The starting design is an 81-residue minibinder that lies against a DUF2283 domain-containing protein, edge to edge with one of its strands.

Target: MKEPYLEVTFRHGQPLAAYLYLPRQQGEKSRKTAKAGQGLIIDFGESGNPIGIEITAPSNVTADDINCVLVKLGLSRISNKELAPLHAA

Starting design: SSVDVTVEFDPEHNVFVVDLRGRPVRPLRIHLRVGDLRLTIEIENDEDGDPIVRMAWSGDPSAVDPDVVRDAIARAIRAAQ

This is the structural model for those sequences.
Amino acid sequence: MKEPYLEVTFRHGQPLAAYLYLPRQQGEKSRKTAKAGQGLIIDFGESGNPIGIEITAPSNVTADDINCVLVKLGLSRISNKELAPLHAA
Amino acid sequence: SSVDVTVEFDPEHNVFVVDLRGRPVRPLRIHLRVGDLRLTIEIENDEDGDPIVRMAWSGDPSAVDPDVVRDAIARAIRAAQ
């Protein structure tokens, strides 16, 4: 996988949680996590690189909050259109 | 049938929202392609037996006829139950 993508978990049509997958080696699993505030948790893989962001409270974060974390990790921003599903329903 | 599937397009957030109701669903993972839109749909039950839907996609949901995408999602879920 070369591009980040968003996965949203719905219960009864309401976003319960989400996960932002970051580029990773095939089969790479989370080895370490770090809290980034506002219910965001960064997963680091075996390589020590960030491989995902857990979004435990979608209603409490904005696209800017997520992009701030990405920039601090040295990663490209994701457009508001691609992140808009976090606040569906 | 024991599972009710509602799929609606939310144009404000550019997303298809899947609402599942009913008795515990059969856990499943579906990959769909409609035009350039690719969807992965994963369904499981929470600890209380309520269905939850995990959706990921690539492409632009607004670039595809929402009725076509909505019907494709609903058919795939119902067929897998």

Binder strand 5 pairs with the target strand running from Y5 to R11, making backbone hydrogen bonds to V8 and F10. Binder strand 2 meets the target's F10 and the loop at H12 and G13, while several binder residues reach the target's C-terminal stretch, from K81 to A88. Structures and outcomes here are computed rather than measured, so every effect on binding is a prediction.

## Position 15

What happens when the binder's V15, in strand 2, becomes serine? V15S ranks worse than the baseline, the best design so far. Valine rests against the target's P85, and with serine the complex has no reliable predicted arrangement. A small polar group is probably a poor partner for the nonpolar proline ring.

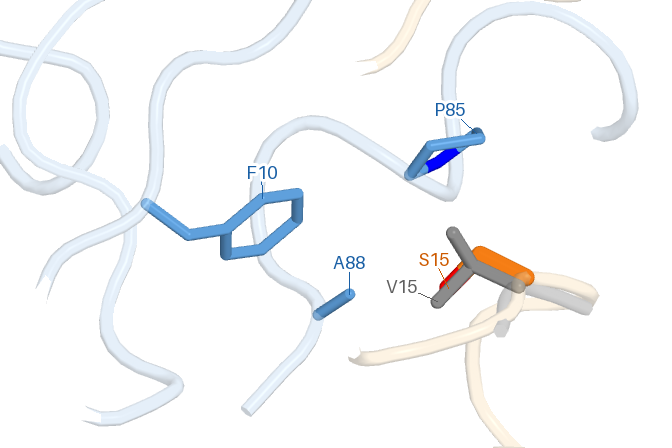
V15S is shown with the old side chain in gray, the new one in orange, and target residues F10, P85 and A88 in blue. Here and below, any dashes link polar atoms that lie close in one sampled model; only those that persist from model to model count as bonds in the text.

## Position 54

Can histidine stand in for arginine on the pairing strand? R54H scores about level with the baseline, which stays as it is. Both side chains touch the target's E7 and T9. Histidine gives up the salt bridge to E7 but hydrogen-bonds to T9, while the binder's I52 loses touch with T9. The gain and losses may roughly cancel.

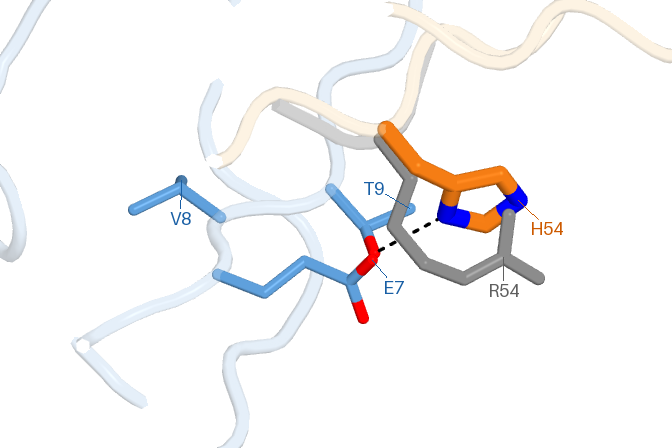
R54H is shown with target residues E7, V8 and T9.

## Position 58

What does one added methyl group do in strand 5? S58T ranks better and becomes the baseline. Serine has no consistent contact with the target, whereas threonine leans on its Y5. The binder's W57 also gains contact with target V8, though I52 loses target T9. Threonine favors strand geometry, so it may steady this segment as well as offering surface to the tyrosine ring.

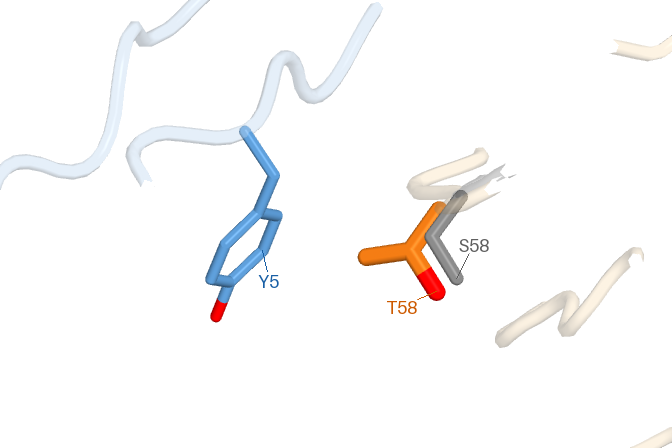
S58T is shown with target residue Y5.

## Position 57

How does the design respond to W57D, next door? It scores far below the baseline. Tryptophan spans the target's V8 and P85, linking the strand to the C-terminal stretch, and with aspartate the binder cannot be placed with confidence. The likely cost is replacing a broad ring with a short, charged group in nonpolar surroundings.

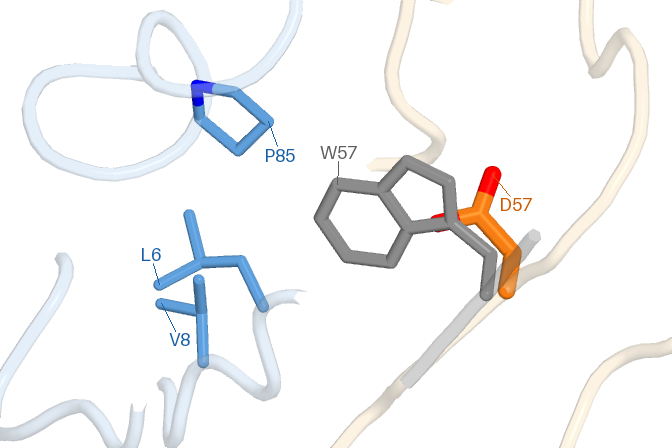
W57D is shown with target residues L6, V8 and P85.

## Position 14

Does valine suit the place of asparagine in strand 2? N14V is far inferior by the score. In the baseline, asparagine touches the target's K81, and the variant yields no dependable complex. That one contact hardly explains so large a drop. Asparagine may help shape the adjoining binder loop.

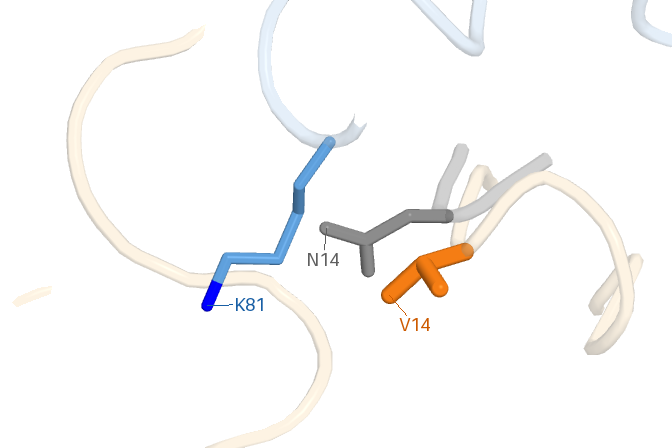
N14V is shown with target residue K81.

## Position 13

What comes of shrinking the binder's loop histidine with H13S? The design ranks worse. Histidine nestles against the target's A84, H87 and A88 and hydrogen-bonds to the backbone of H87, while serine keeps only A88. The binder's D10 gains a hydrogen bond to the backbone of target A89, but W57 loses target V8. Serine seems too short to cover this patch.

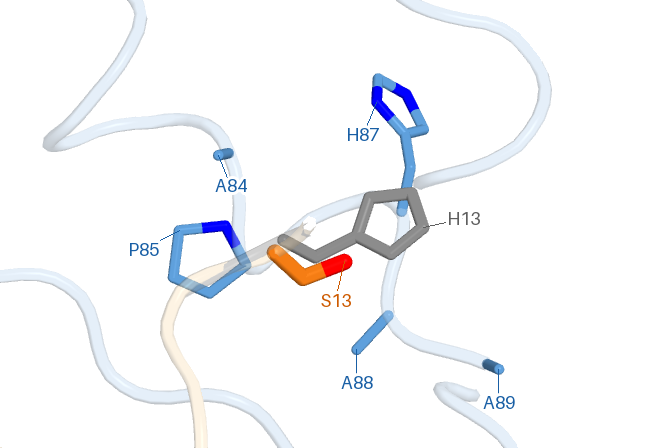
H13S is shown with target residues A84, P85, H87, A88 and A89.

## Position 54 with tyrosine

How does R54Y fare on the pairing strand? It ranks far worse. In the current baseline, arginine's only steady contact is with the target's E7, and with tyrosine the binder's placement becomes uncertain. A ring is not itself the obstacle, since histidine is tolerated in the starting design, but this larger one may fit poorly.

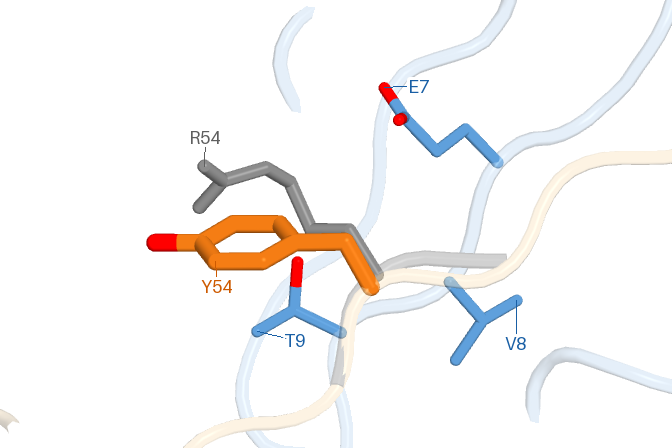
R54Y is shown with target residues E7, V8 and T9.

## Position 13 with glutamate

What about a longer, charged side chain in the binder's loop? H13E scores far below the baseline. No trustworthy complex emerges to replace histidine's hold on the target's A84, H87 and A88. Glutamate lacks the flat ring and cannot normally donate a hydrogen bond, and its charge may sit badly near backbone carbonyls.

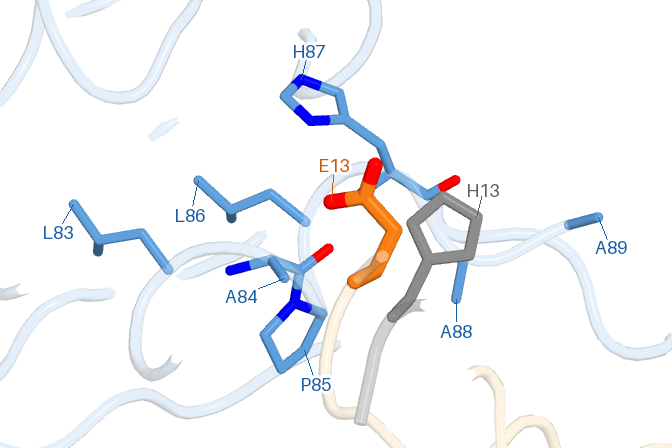
H13E, laid onto the earlier design's pose, is shown with target residues L83 through A89.

## Position 46

Is there a place for tryptophan in strand 4? D46W is far inferior by the score. The baseline's aspartate forms a salt bridge with the target's R11, and the variant has no convincing docked arrangement. Losing the charge pair may be responsible, as may the added bulk, and this trial cannot separate them.

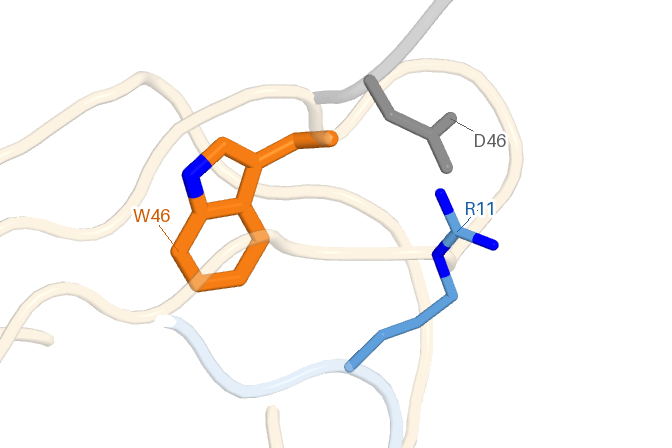
D46W, laid onto the earlier design's pose, is shown with target residue R11.

## Position 54 with valine

Valine is common in strands, so what does R54V do? It ranks far worse. Arginine reaches the target's E7, whereas valine leaves the complex poorly defined. Taken with histidine and tyrosine, this suggests that the site prefers a polar side chain able to carry positive charge, even without a steady salt bridge.

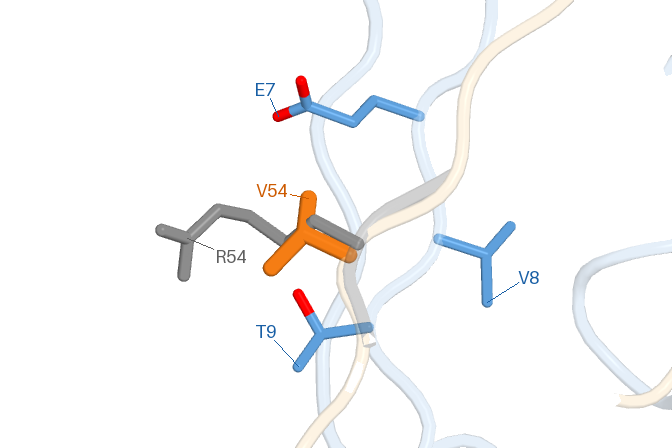
R54V is shown with target residues E7, V8 and T9.

## Position 14 with glutamate

What follows from putting a negative charge into strand 2 with N14E? The design scores far below the baseline. Asparagine touches the target's K81, and glutamate could in principle pair with that lysine, yet no reliable complex is predicted. As with valine, the loss of asparagine's particular geometry may be what counts.

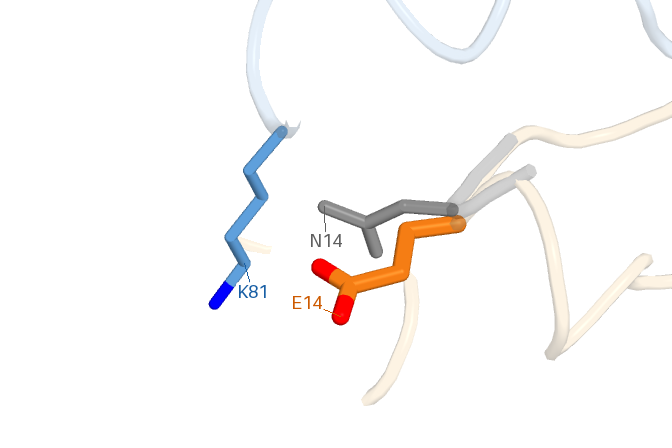
N14E is shown with target residue K81.

## Position 17

How does an aromatic ring do in the middle of strand 2? V17Y ranks far worse. Valine fits against the target's F10 and G13, and with tyrosine the binder finds no well-supported position. Glycine lets a partner come close to the target's backbone, which probably leaves little room for a larger side chain.

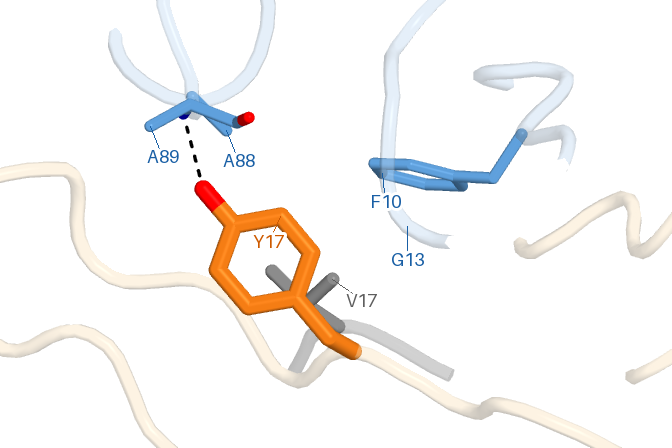
V17Y is shown with target residues F10, G13, A88 and A89.

## Position 21

What does reversing a charge in strand 2 do? R21D is far inferior by the score. Arginine lies along the target's H12, and the aspartate variant cannot be docked with confidence. Aspartate may be too short to reach the histidine ring, and it could also repel the binder's nearby D19.

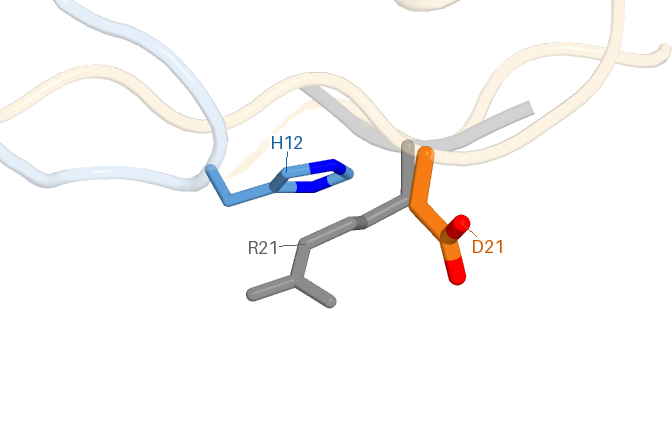
R21D is shown with target residue H12.

## Position 55

What happens when valine replaces methionine in the pairing strand? M55V scores far above the baseline and takes its place, with S58T retained. Both residues make a backbone hydrogen bond to the target's V8 and touch its F10. The differences lie nearby: the binder's W57 adds a backbone hydrogen bond to target L6, and I52 regains target T9. Valine's branched side chain probably holds the strand in an extended shape, letting the pairing run further.

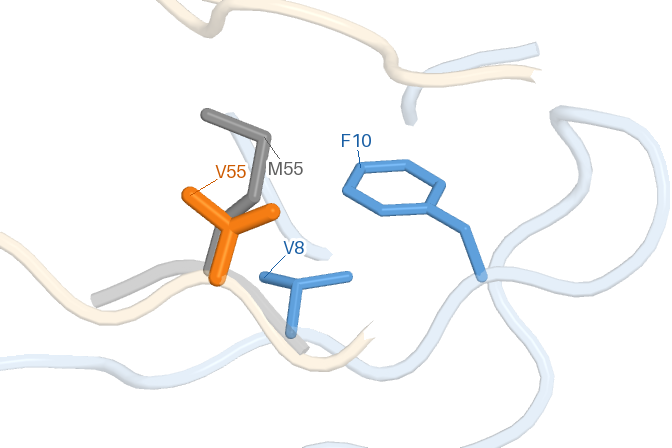
M55V is shown with target residues V8 and F10.

## Position 18

How much does V18S matter in strand 2? It ranks far worse than the new baseline. Valine only grazes the target's F10 and G13, yet serine leaves the binder's placement in doubt. Such light contact does not explain the result. Since strand side chains alternate in direction, this valine may support the binder's own core.

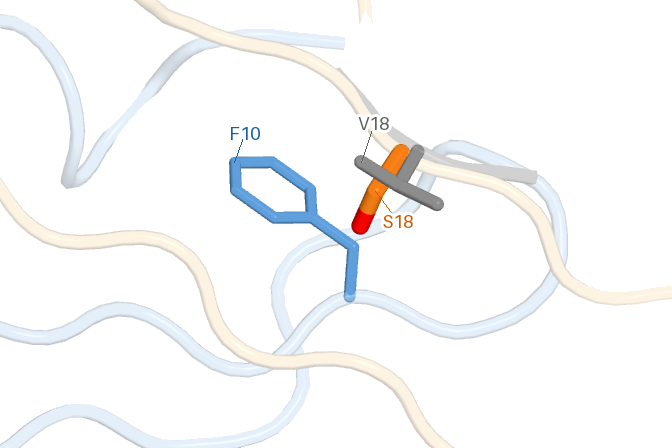
V18S is shown with target residue F10.

## Position 14 with aspartate

What if asparagine gives way to its closest match in shape? N14D scores far below the baseline. Asparagine now only brushes the target's K81 and P85, and aspartate gives no dependable complex. The contacts leave this unexplained, but valine, glutamate and aspartate all lack the amide, which may have a structural role in the binder.

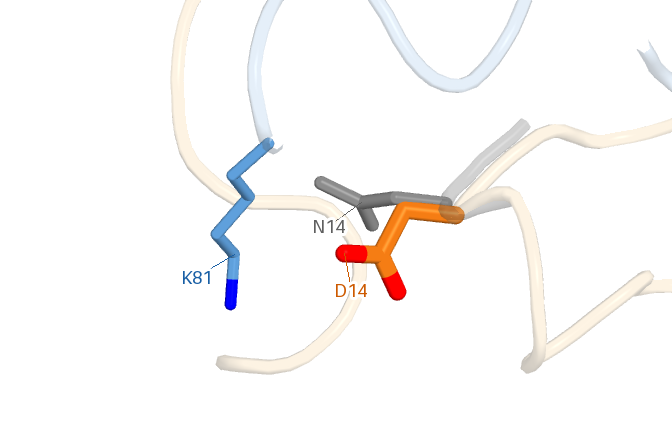
N14D is shown with target residue K81.

## Position 17 with isoleucine

What difference does one extra carbon make in strand 2? V17I is far inferior by the score. Isoleucine keeps valine's contacts with the target's F10 and G13 and adds A88, and the binder's R21 gains a hydrogen bond to the backbone of target H12. However, the binder's I52 loses target T9, and its D60 loses a salt bridge to target K81. As tyrosine also suggests, the space may be tight, with extra bulk shifting the rest of the interface.

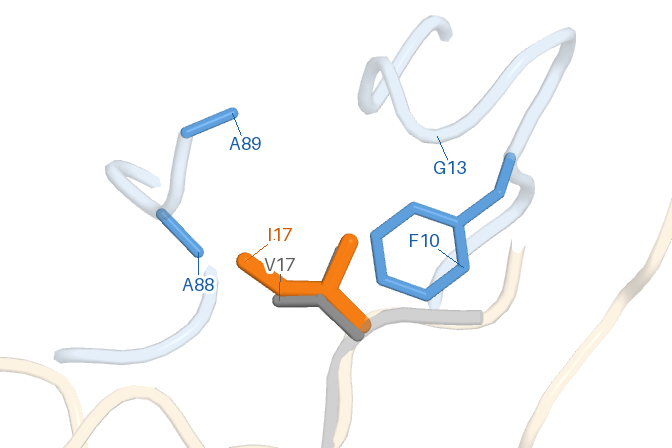
V17I is shown with target residues F10, G13, A88 and A89.

## What this target wants

The best design carries S58T and M55V. It ranks far better than the starting design, and its interface is predicted with confidence.

Final design: SSVDVTVEFDPEHNVFVVDLRGRPVRPLRIHLRVGDLRLTIEIENDEDGDPIVRVAWTGDPSAVDPDVVRDAIARAIRAAQ

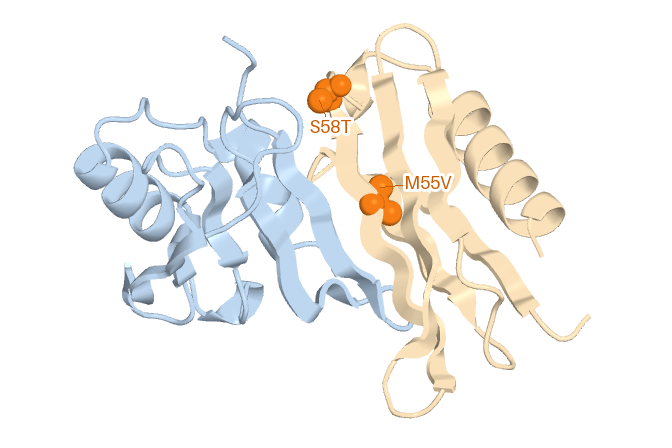
The whole final complex is shown with the target in pale blue, the binder in pale orange, and the side chains that differ from the start as orange spheres.

The predictions favor a well-formed edge strand, with binder residues 53, 55 and 57 pairing with the backbone of target F10, V8 and L6. Branched residues suit it at two places: valine at 55, beside target F10, and threonine at 58, against target Y5.

They also favor nonpolar side chains of the right size: the binder's broad W57 across target L6, V8 and P85, its V15 against P85, and a compact V17 against target F10 and G13. Around these, the preferred polar residues are the binder's H13 at target A84, H87 and A88, R21 along target H12, D46 opposite target R11, and arginine or possibly histidine at 54, facing target E7.

The modeled results argue against enlarging binder position 17, putting acidic residues at 13, 14, 21 or 57, or placing tyrosine or valine at 54. They also favor keeping the binder's N14 and V18, which seem to matter more than their light contacts suggest.